User: The target is an HAD-IB family hydrolase from Desulfobulbales: MNLALFDFDGTISNRDSFVLFSRYLNPQKFMLATIALSPRIGGYLCGWYANYRLKEDFLGRLYGGRTRAEVDQKASAFCKDVLPTIVRGPALARIRAHQEEGDTVVVVSATPRLVLEPWCRTMGLDIIATELEVDEQLRLTGKIHGLNCWGEEKVVRISARFDLKSYDQISAYGDSKGDLPMLRLAGSGRSHFKPFRQQ

The starting nanobody, numbered sequentially, is: EVQLVESGGGLVQPGGSLRLSCAASDYPFDGDRMGWYRQAPGKGREFVAAIFFGGFKYYADSVKGRFTISRDNSKNTVYLQMNSLRAEDTAVYYCAAGRAFEEPHDYWGQGTQVTVSS

In silico complex, binder last:
């Protein structure tokens, strides 16, 4: 039995699913947040403002105060109507090949779980992803719960969920710096960097 | 890997104009961010201009009003129109691309030289 680990954005998909969902959730608020955050975006581009701070600024403006149920309903619709249009054919074929061999296939993503989980459920995939904080009234606070599922945190989360030594082989698929620690979990010849890009 | 190929650099007199192009090859990356950075001899790379998601454009203060960034999504190409060039604009200009909220320098081109001299 083998384990197959897939980053989502840029690997399975050809677009950023977090940005797309954030726009889908409320296009007007997305536009207004971008305008309001322009100085911080400028700082980020110049290297003076951290990327994770900017991400939390957007989360706060776009997700803060919304009920979990409202966002889940939108995520289900998004996963039905939008997400399939950005999934790469070769990535889907590789996922299906792993499943046919009886492998456990896991999406490991910095995109919030709530965005991708309906699609993963439909596809029969496990998911490890960034968690969003929810208050006692079941509203999103706009903050990340715990750590962003990026870099070494991917390995921490994978190792906490799966007994890696119990698998015969590990395959890993990613496309960015945030995937390098996960890619190093793979056996010889099973680490795939930017594997589904064409032409 | 994703390949970013810059072109359009050259030698120009102060006050002149150049238009830089950056084509993304390999796979059309409709990234949330594409832009230009530059590096003068003995200095670090500095931000010049970028297009962010939603089509919003950002410029360094030193180039505002003189430089214009644009993108042609059908060709996976970003352009930098540089007008009213000054000696201090002399640098190697690098195209950069990446996803929003990632490190700013995920993908870089090889650079194209722009020299502004009398």
């Amino acid at each position: 039995m083998n384990l197959a680990l897939f980053d989502f954005d840029g690997t399975i998909s050809n677009r950023d699913s977090f940005v797309l969902f954030s726009r889908y959730l409320n296009p007007q608020k997305f536009m207004l947040a971008t305008i309001a955050l322009s100085p911080r975006i400028g700082g980020y581009l110049c290297g003076w403002y951290a990327n994770y701070r900017l991400k939390e600024d957007f989360l706060g403006r776009l997700y803060g105060g919304r009920t979990r149920a409202e966002v889940d309903q939108k995520a289900s619709a998004f996963c039905k109507d939008v997400l399939p249009t950005i999934v790469r054919g070769p990535a889907l074929a590789r996922i299906r090949a792993h499943q046919e061999e009886g492998d456990t296939v896991v999406v490991v993503s910095a995109t919030p779980r709530l965005v991708l989980e309906p699609w993963c459920r439909t596809m029969g995939l496990d998911i490890i992803a960034t968690e969003l904080e929810v208050d006692e009234q079941l509203r999103l606070t706009g903050k990340i719960h715990g750590l962003n599922c990026w870099g070494e945190e991917k390995v921490v989360r994978i190792s906490a969920r799966f007994d890696l030594k119990s698998y015969d082989q590990i395959s890993a698929y990613g496309d960015s710096k945030g995937d390098l620690p996960m890619l190093r979990l793979a056996g010889s010849g099973r680490s795939h960097f930017k594997p589904f890009r064409q032409q | 890997e994703v390949q970013l190929v810059e072109s359009g650099g050259g030698l120009v007199q102060p006050g002149g104009s150049l238009r830089l192009s950056c084509a993304a090859s390999d796979y059309p990356f409709d990234g949330d961010r594409m832009g230009w950075y530059r590096q003068a001899p003995g200095k670090g790379r500095e931000f010049v201009a970028a297009i962010f998601f939603g089509g919003f454009k950002y410029y360094a203060d030193s180039v505002k009003g003189r430089f214009t960034i644009s993108r042609d999504n059908s060709k996976n190409t970003v352009y930098l129109q540089m007008n009213s060039l000054r000696a201090e604009d002399t640098a190697v200009y690098y195209c950069a691309a990446g996803r929003a909220f990632e490190e700013p320098h995920d993908y870089w081109g090889q650079g194209t030289q722009v020299t502004v001299s009398s």

All structures and binding effects here are computed predictions, not measurements.

Binder Phe29 has no steady target contact. How would you describe the impact of Phe29 to Asn on binding?

Reply: Negligible, the prediction says. Asn29 finds no partner either, which probably explains it. The parent, meaning the best design so far, stays.

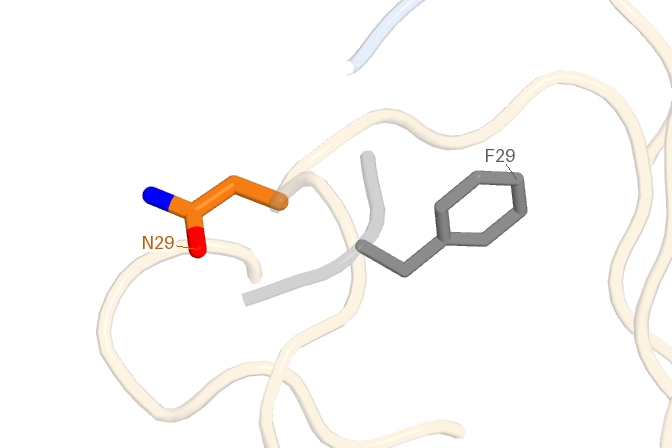
Phe29 to Asn, with the old side chain gray and the new orange; target residues, otherwise blue, are too distant to appear. In every panel, a dashed line is a polar contact in that particular model; the text goes by what most predictions agree on, which may be fewer bonds.

User: Binder Tyr27 grazes target Asn14, Arg197 and Gln198. Claim: the Tyr27 to Met mutant and the parent bind about equally. True or false?

Reply: True, as modelled. Met27 makes no steady contact, so those glancing touches seem dispensable. The parent stays.

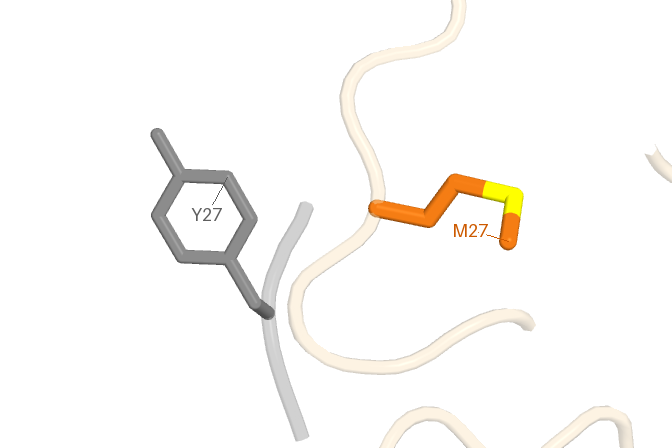
Tyr27 to Met, with no target residue near enough to draw.

User: Binder Asp26 brushes target Gln198 and Gln199, Tyr58 hydrogen-bonds to target Ser38, and Phe101 nestles among target Phe18, Val19, Leu54, Lys55 and Phe58. Would a mutant with Asp26 to Tyr, Tyr58 to Ser and Phe101 to Leu bind less well than the parent?

Reply: Yes, it is predicted to, and is dropped. Tyr26 only skims the target, Ser58 loses the hydrogen bond, and Leu101 misses target Phe58. The smaller side chains may fit more loosely, though no substitution is isolated.

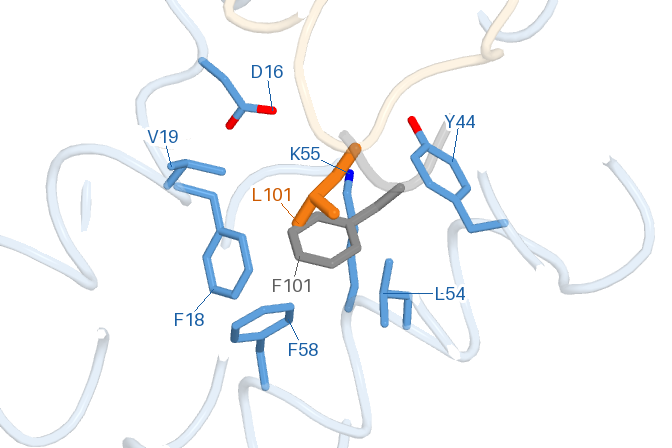
Phe101 to Leu, near target Phe18, Val19 and Phe58.

User: Binder Pro28 and Lys57 lack steady contacts, while Glu102 hydrogen-bonds to target Tyr44 and Trp150. With Pro28 to Leu, Lys57 to Leu and Glu102 to Phe, would binding suffer?

Reply: No, predicted binding actually improves, making this the parent. The pose shifts: Leu28 meets target Arg15, Leu57 remains free, and Phe102 settles against target Phe18, Ala110, Pro112 and Ile144. Binder Asp26 and Asp32 gain salt bridges. Filling that hydrophobic pocket plausibly helps, but the credit belongs to the combination.

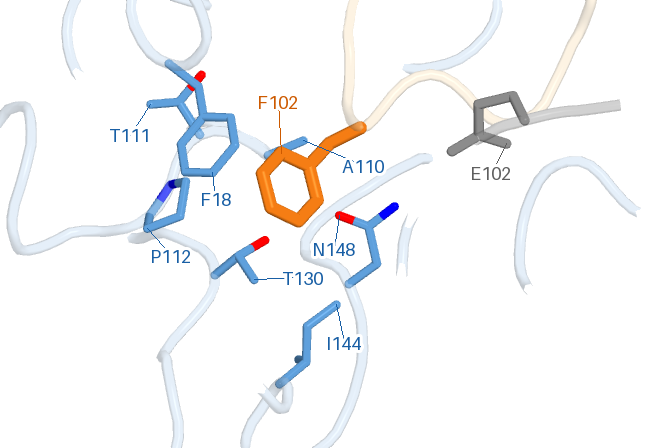
Glu102 to Phe, near target Phe18, Ala110, Pro112 and Ile144.

User: Binder Phe102 occupies that pocket, and Phe101 lies against target Phe18, Val19, Lys55 and Phe58. Is Phe101 to Leu with Phe102 to Asn harmful or helpful?

Reply: Harmful, by prediction, so the parent stays. Leu101 keeps much of the packing. Asn102 hydrogen-bonds to target Thr111 but leaves Pro112 and Ile144, probably a poor trade for a buried ring.

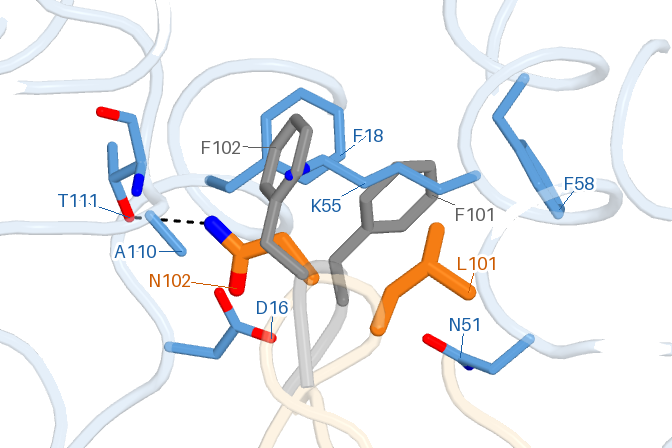
Phe101 to Leu and Phe102 to Asn, near target Phe18, Phe58 and Thr111.

User: Binder Asp26 forms salt bridges with target Lys194 and Arg197, Asp30 pairs with target Arg15, and Tyr107 skims target Ser176 and Lys177. Good or bad for binding: Asp26 to Asn, Asp30 to Lys and Tyr107 to Trp?

Reply: Bad, as computed, and the mutant is discarded. The pose moves, those bridges vanish, and Trp107 hardly reaches the target. Lys30 puts positive charge near target Arg15, so repulsion may contribute.

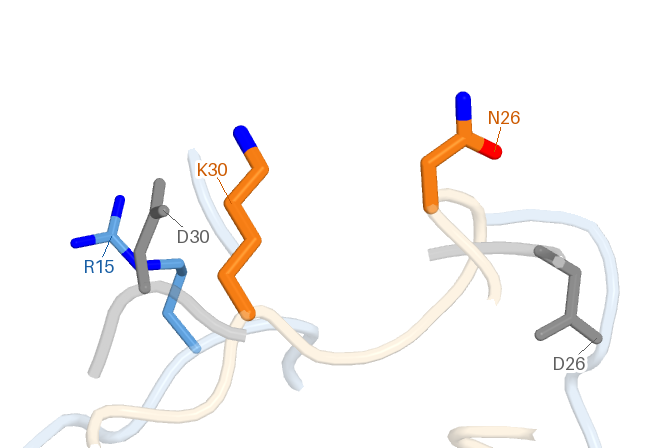
Asp30 to Lys and Asp26 to Asn, with target Arg15.

User: Binder Glu103 rests on target Trp150 and hydrogen-bonds to it. How would you describe the impact of Glu103 to Asp?

Reply: Positive, according to the prediction, and this becomes the parent. Asp103 keeps both interactions, and binder His105 gains packing against target Lys177. The shorter acid may hold the loop more snugly while preserving its charge.

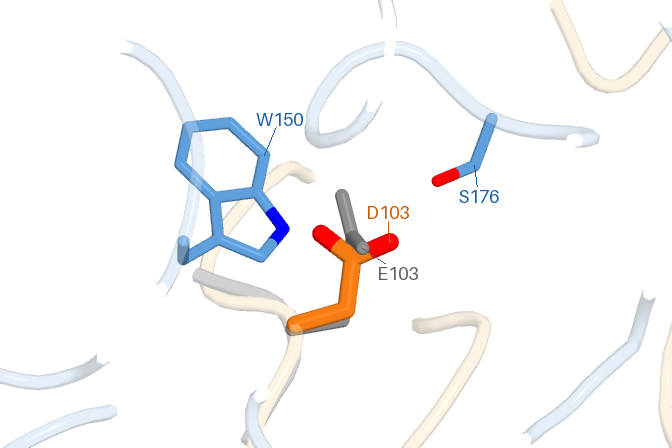
Glu103 to Asp, near target Trp150 and Ser176.

User: Binder Gly31 grazes target Asp16 and Val19, Phe52 contacts target Ile41, Tyr44, Leu54 and Phe58, and Phe56 covers target Thr34 and Ile35. Claim: Gly31 to Ala, Phe52 to Leu and Phe56 to Tyr together leave binding about equal. True or false?

Reply: False; modelled binding is far worse, so the parent stays. Ala31 has no steady partner, Leu52 reaches only target Leu45, and Tyr56 keeps only target Thr34. Lost hydrophobic coverage of these helices is a likely cause.

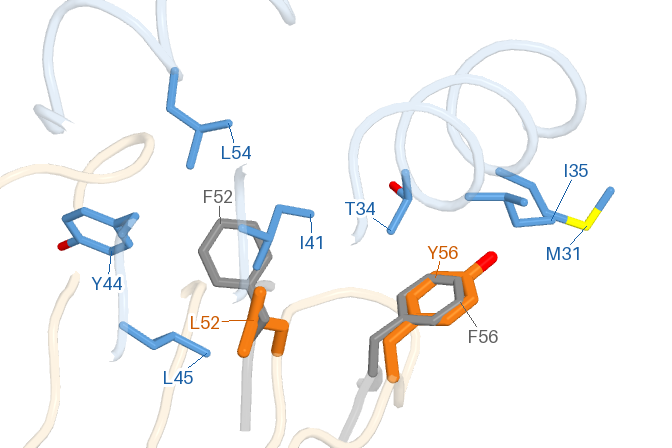
Phe52 to Leu and Phe56 to Tyr, near target Thr34, Ile35, Ile41 and Leu45.

User: Binder Asp26 pairs with target Lys194. Binder Arg99 forms a salt bridge with target Asp175 and hydrogen-bonds to the target's Asp9 backbone. Would the mutant with Asp26 to Ser and Arg99 to Lys bind less well?

Reply: Yes, far less well in the prediction, and it is dropped. Ser26 loses contact, and Lys99 merely brushes target Asp16. Lysine keeps the charge but lacks arginine's broad hydrogen-bonding group, which may matter in this acidic site.

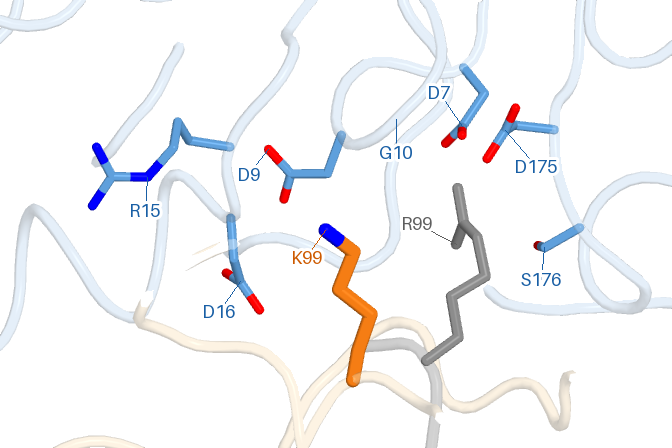
Arg99 to Lys, near target Asp7, Asp9, Asp16 and Asp175.

User: Binder Asp32 makes polar contacts with target Tyr44, Asn51 and Lys55, while Phe102 fills its hydrophobic pocket. If Asp32 to Leu and Phe102 to Asp were made, would binding suffer?

Reply: Yes, predicted binding suffers greatly, and the parent stays. In a shifted pose, Leu32 has no steady contact and Asp102 turns to target Lys55, Asn148 and Trp150. Its new polar bonds apparently cannot repay the combined losses.

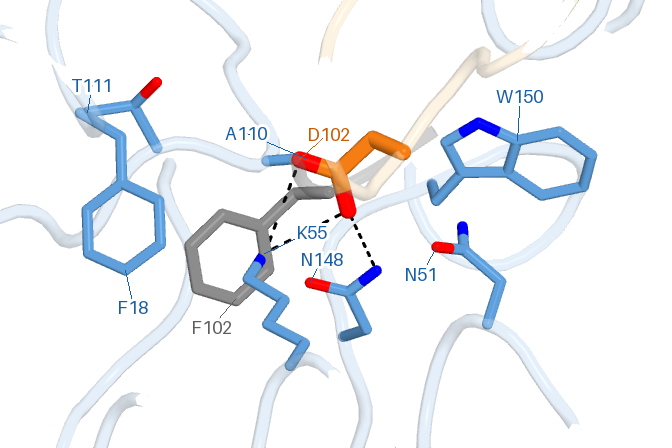
Phe102 to Asp, near target Phe18, Lys55, Asn148 and Trp150.

User: Binder Tyr58 touches target Ser38, Ile41 and Leu45, Arg99 holds target Asp9 and Asp175, and Phe102 sits in its pocket. Is combining Tyr58 to His, Arg99 to Lys and Phe102 to Tyr harmful or helpful?

Reply: Harmful, as modelled, so none is kept. His58 retains those neighbours, and here Lys99 does too. Tyr102 leaves the pocket, making only a backbone hydrogen bond to target Tyr44, perhaps because its hydroxyl is hard to bury.

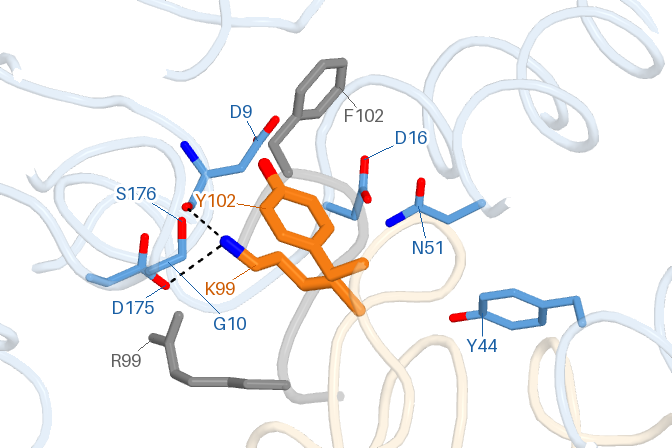
Phe102 to Tyr and Arg99 to Lys, near target Asp9, Tyr44 and Asp175.

User: Binder Tyr27 skims target Arg197, Asp103 hydrogen-bonds to target Trp150, and His105 contacts target Trp150 and Lys177. Good or bad: Tyr27 to Phe, Asp103 to Met and His105 to Tyr?

Reply: Very bad for predicted binding; the parent stays. The pose changes, Phe27 sits free, Met103 touches target Trp150 without the hydrogen bond, and Tyr105 only grazes target Leu45. Losing polar anchors probably unsettles CDR3, the loop carrying binder positions 103 and 105.

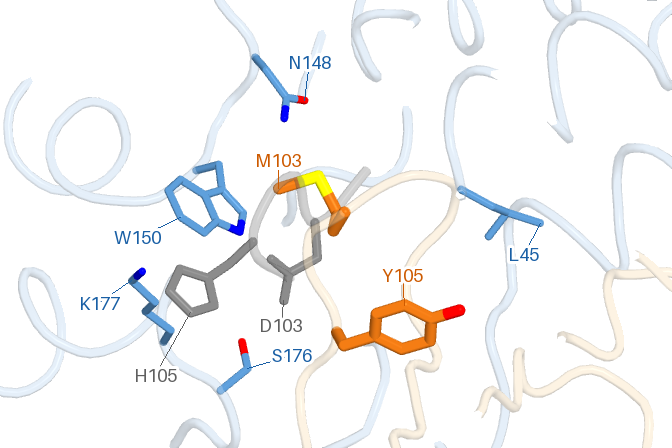
Asp103 to Met and His105 to Tyr, near target Leu45, Trp150 and Lys177.

User: Binder Asp26 pairs with target Lys194 and leans on target Arg197. How would you describe the impact of Asp26 to Leu alone?

Reply: Negligible, by prediction, so the parent stays. Leu26 loses both contacts, suggesting they add little. That points to Arg99 to Lys as the likelier problem in its earlier pairing with Asp26 to Ser.

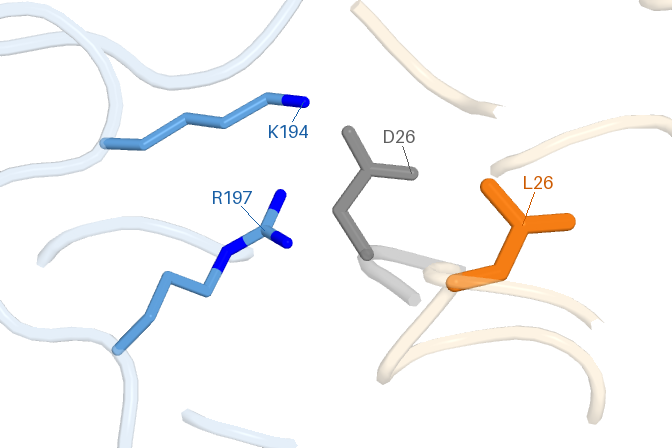
Asp26 to Leu, with target Lys194 and Arg197.

User: Binder Gly54 just reaches target Arg23 and Phe30, and Gly98 has no steady contact. Claim: the mutant with Gly54 to Leu and Gly98 to Gln binds about as well as the parent. True or false?

Reply: False; it is expected to bind better and becomes the parent. Binder Leu54 lies against target Arg23, Phe30 and Met31, while Gln98 hydrogen-bonds to target Asn51. Both seem to use space that glycine leaves empty, though their shares are unknown.

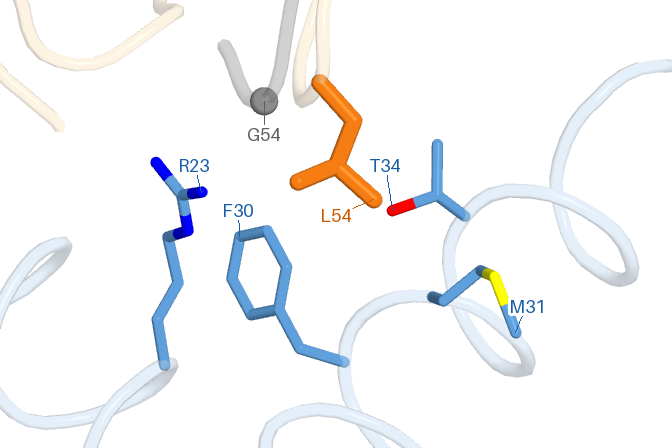
Gly54 to Leu, near target Arg23, Phe30 and Met31.

User: Binder Phe52 now presses against target Ile41 and Phe58. Would the Phe52 to Gly mutant bind less well?

Reply: Yes, far less well, as computed, and it is discarded. Gly52 makes no steady contact, and binder Tyr58 loses its hydrogen bond to target Ser38. Removing the ring probably leaves a cavity.

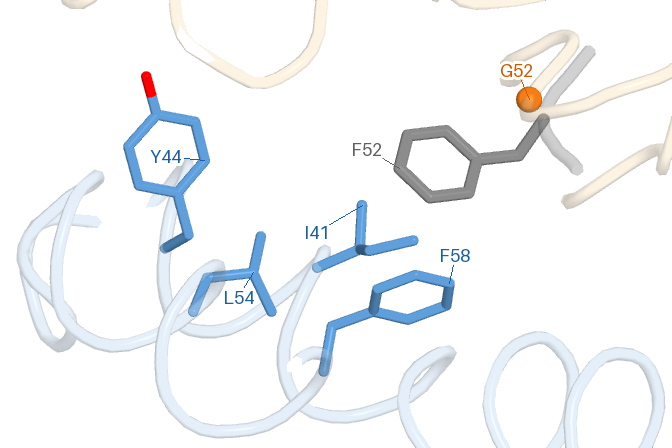
Phe52 to Gly, near target Ile41, Tyr44 and Phe58.

User: Binder Asp103 still hydrogen-bonds to target Trp150. If Asp103 to Met alone were made, would binding suffer?

Reply: Yes, modelled binding falls sharply, so the parent stays. Met103 still touches target Trp150 and gains a backbone bond to target Lys55, but the original hydrogen bond is gone. A short hydrogen-bond acceptor seems to suit this spot.

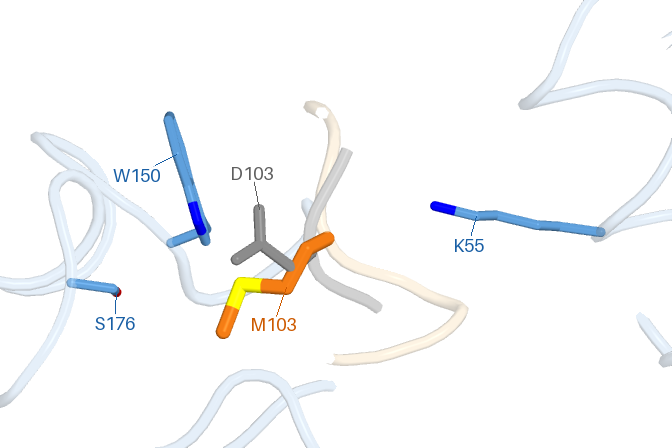
Asp103 to Met, near target Lys55 and Trp150.

User: Binder Leu54 covers target Arg23, Phe30 and Met31, and Phe101 sits among target Phe18, Val19, Lys55, Phe58 and Leu59. Is Leu54 to Ser with Phe101 to Gly harmful or helpful?

Reply: Very harmful, the prediction says, and the parent stays. The mutant cannot be placed reliably on the target, so contacts offer no explanation. Removing so much hydrophobic surface is a plausible cause.

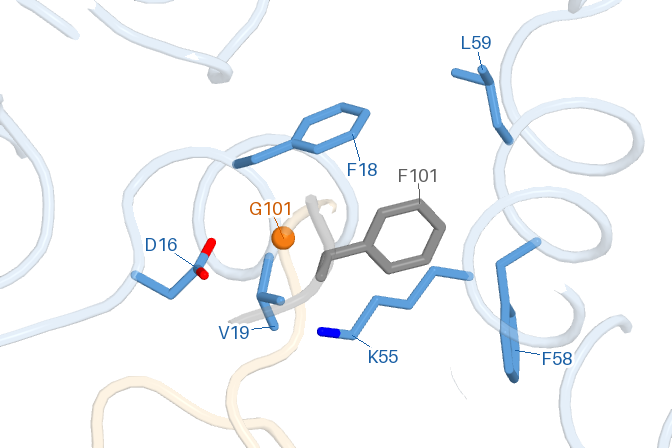
Phe101 to Gly, with target Phe18, Val19, Phe58 and Leu59.

User: Binder Asp30 pairs with target Arg15 and hydrogen-bonds to the target's Asp16 backbone. Good or bad for binding: Asp30 to Glu?

Reply: Neither, as predicted, and the parent stays. Glu30 keeps the salt bridge and touches target Leu20, suggesting that charge matters more than length here.

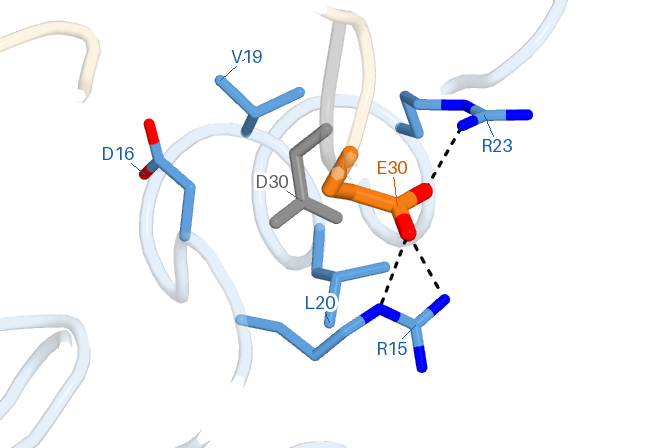
Asp30 to Glu, near target Arg15, Asp16 and Leu20.

User: Which design comes out best overall?

Reply: The one carrying Pro28 to Leu, Gly54 to Leu, Lys57 to Leu, Gly98 to Gln, Glu102 to Phe and Glu103 to Asp. It has a confidently modelled interface and is predicted to bind far better than the start: EVQLVESGGGLVQPGGSLRLSCAASDYLFDGDRMGWYRQAPGKGREFVAAIFFLGFLYYADSVKGRFTISRDNSKNTVYLQMNSLRAEDTAVYYCAAQRAFFDPHDYWGQGTQVTVSS

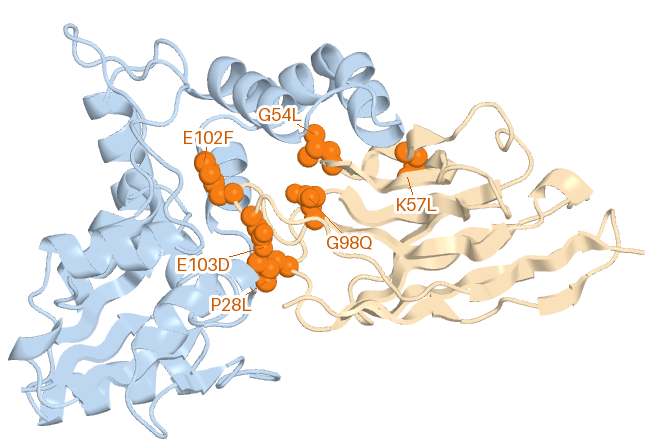
The final complex, with the target pale blue, the binder pale orange and the substituted side chains as orange spheres.

User: What does this target want from a binder?

Reply: The predictions favor a hydrophobic core: binder Phe52 against target Ile41 and Phe58, Phe101 against target Phe18, Val19 and Phe58, and Phe102 in the pocket lined by target Ala110, Pro112 and Ile144. Binder Leu54, Phe56 and Tyr58 extend that coverage along the helices.

Around it, they favor matched polar groups: binder Asp103 at target Trp150, His105 at target Lys177, Arg99 at target Asp7 and Asp175, Gln98 at target Asn51, and an acid at position 30 facing target Arg15. The evidence is cleanest for Phe52 and Asp103; the rest comes mostly from combined substitutions. Binder positions 26, 27 and 29 appear tolerant.

The predictions argue against shrinking the core rings, adding polarity at 102, replacing Arg99 with lysine, reversing the charge at 30, or trading the hydrogen bond at 103 for hydrophobic bulk.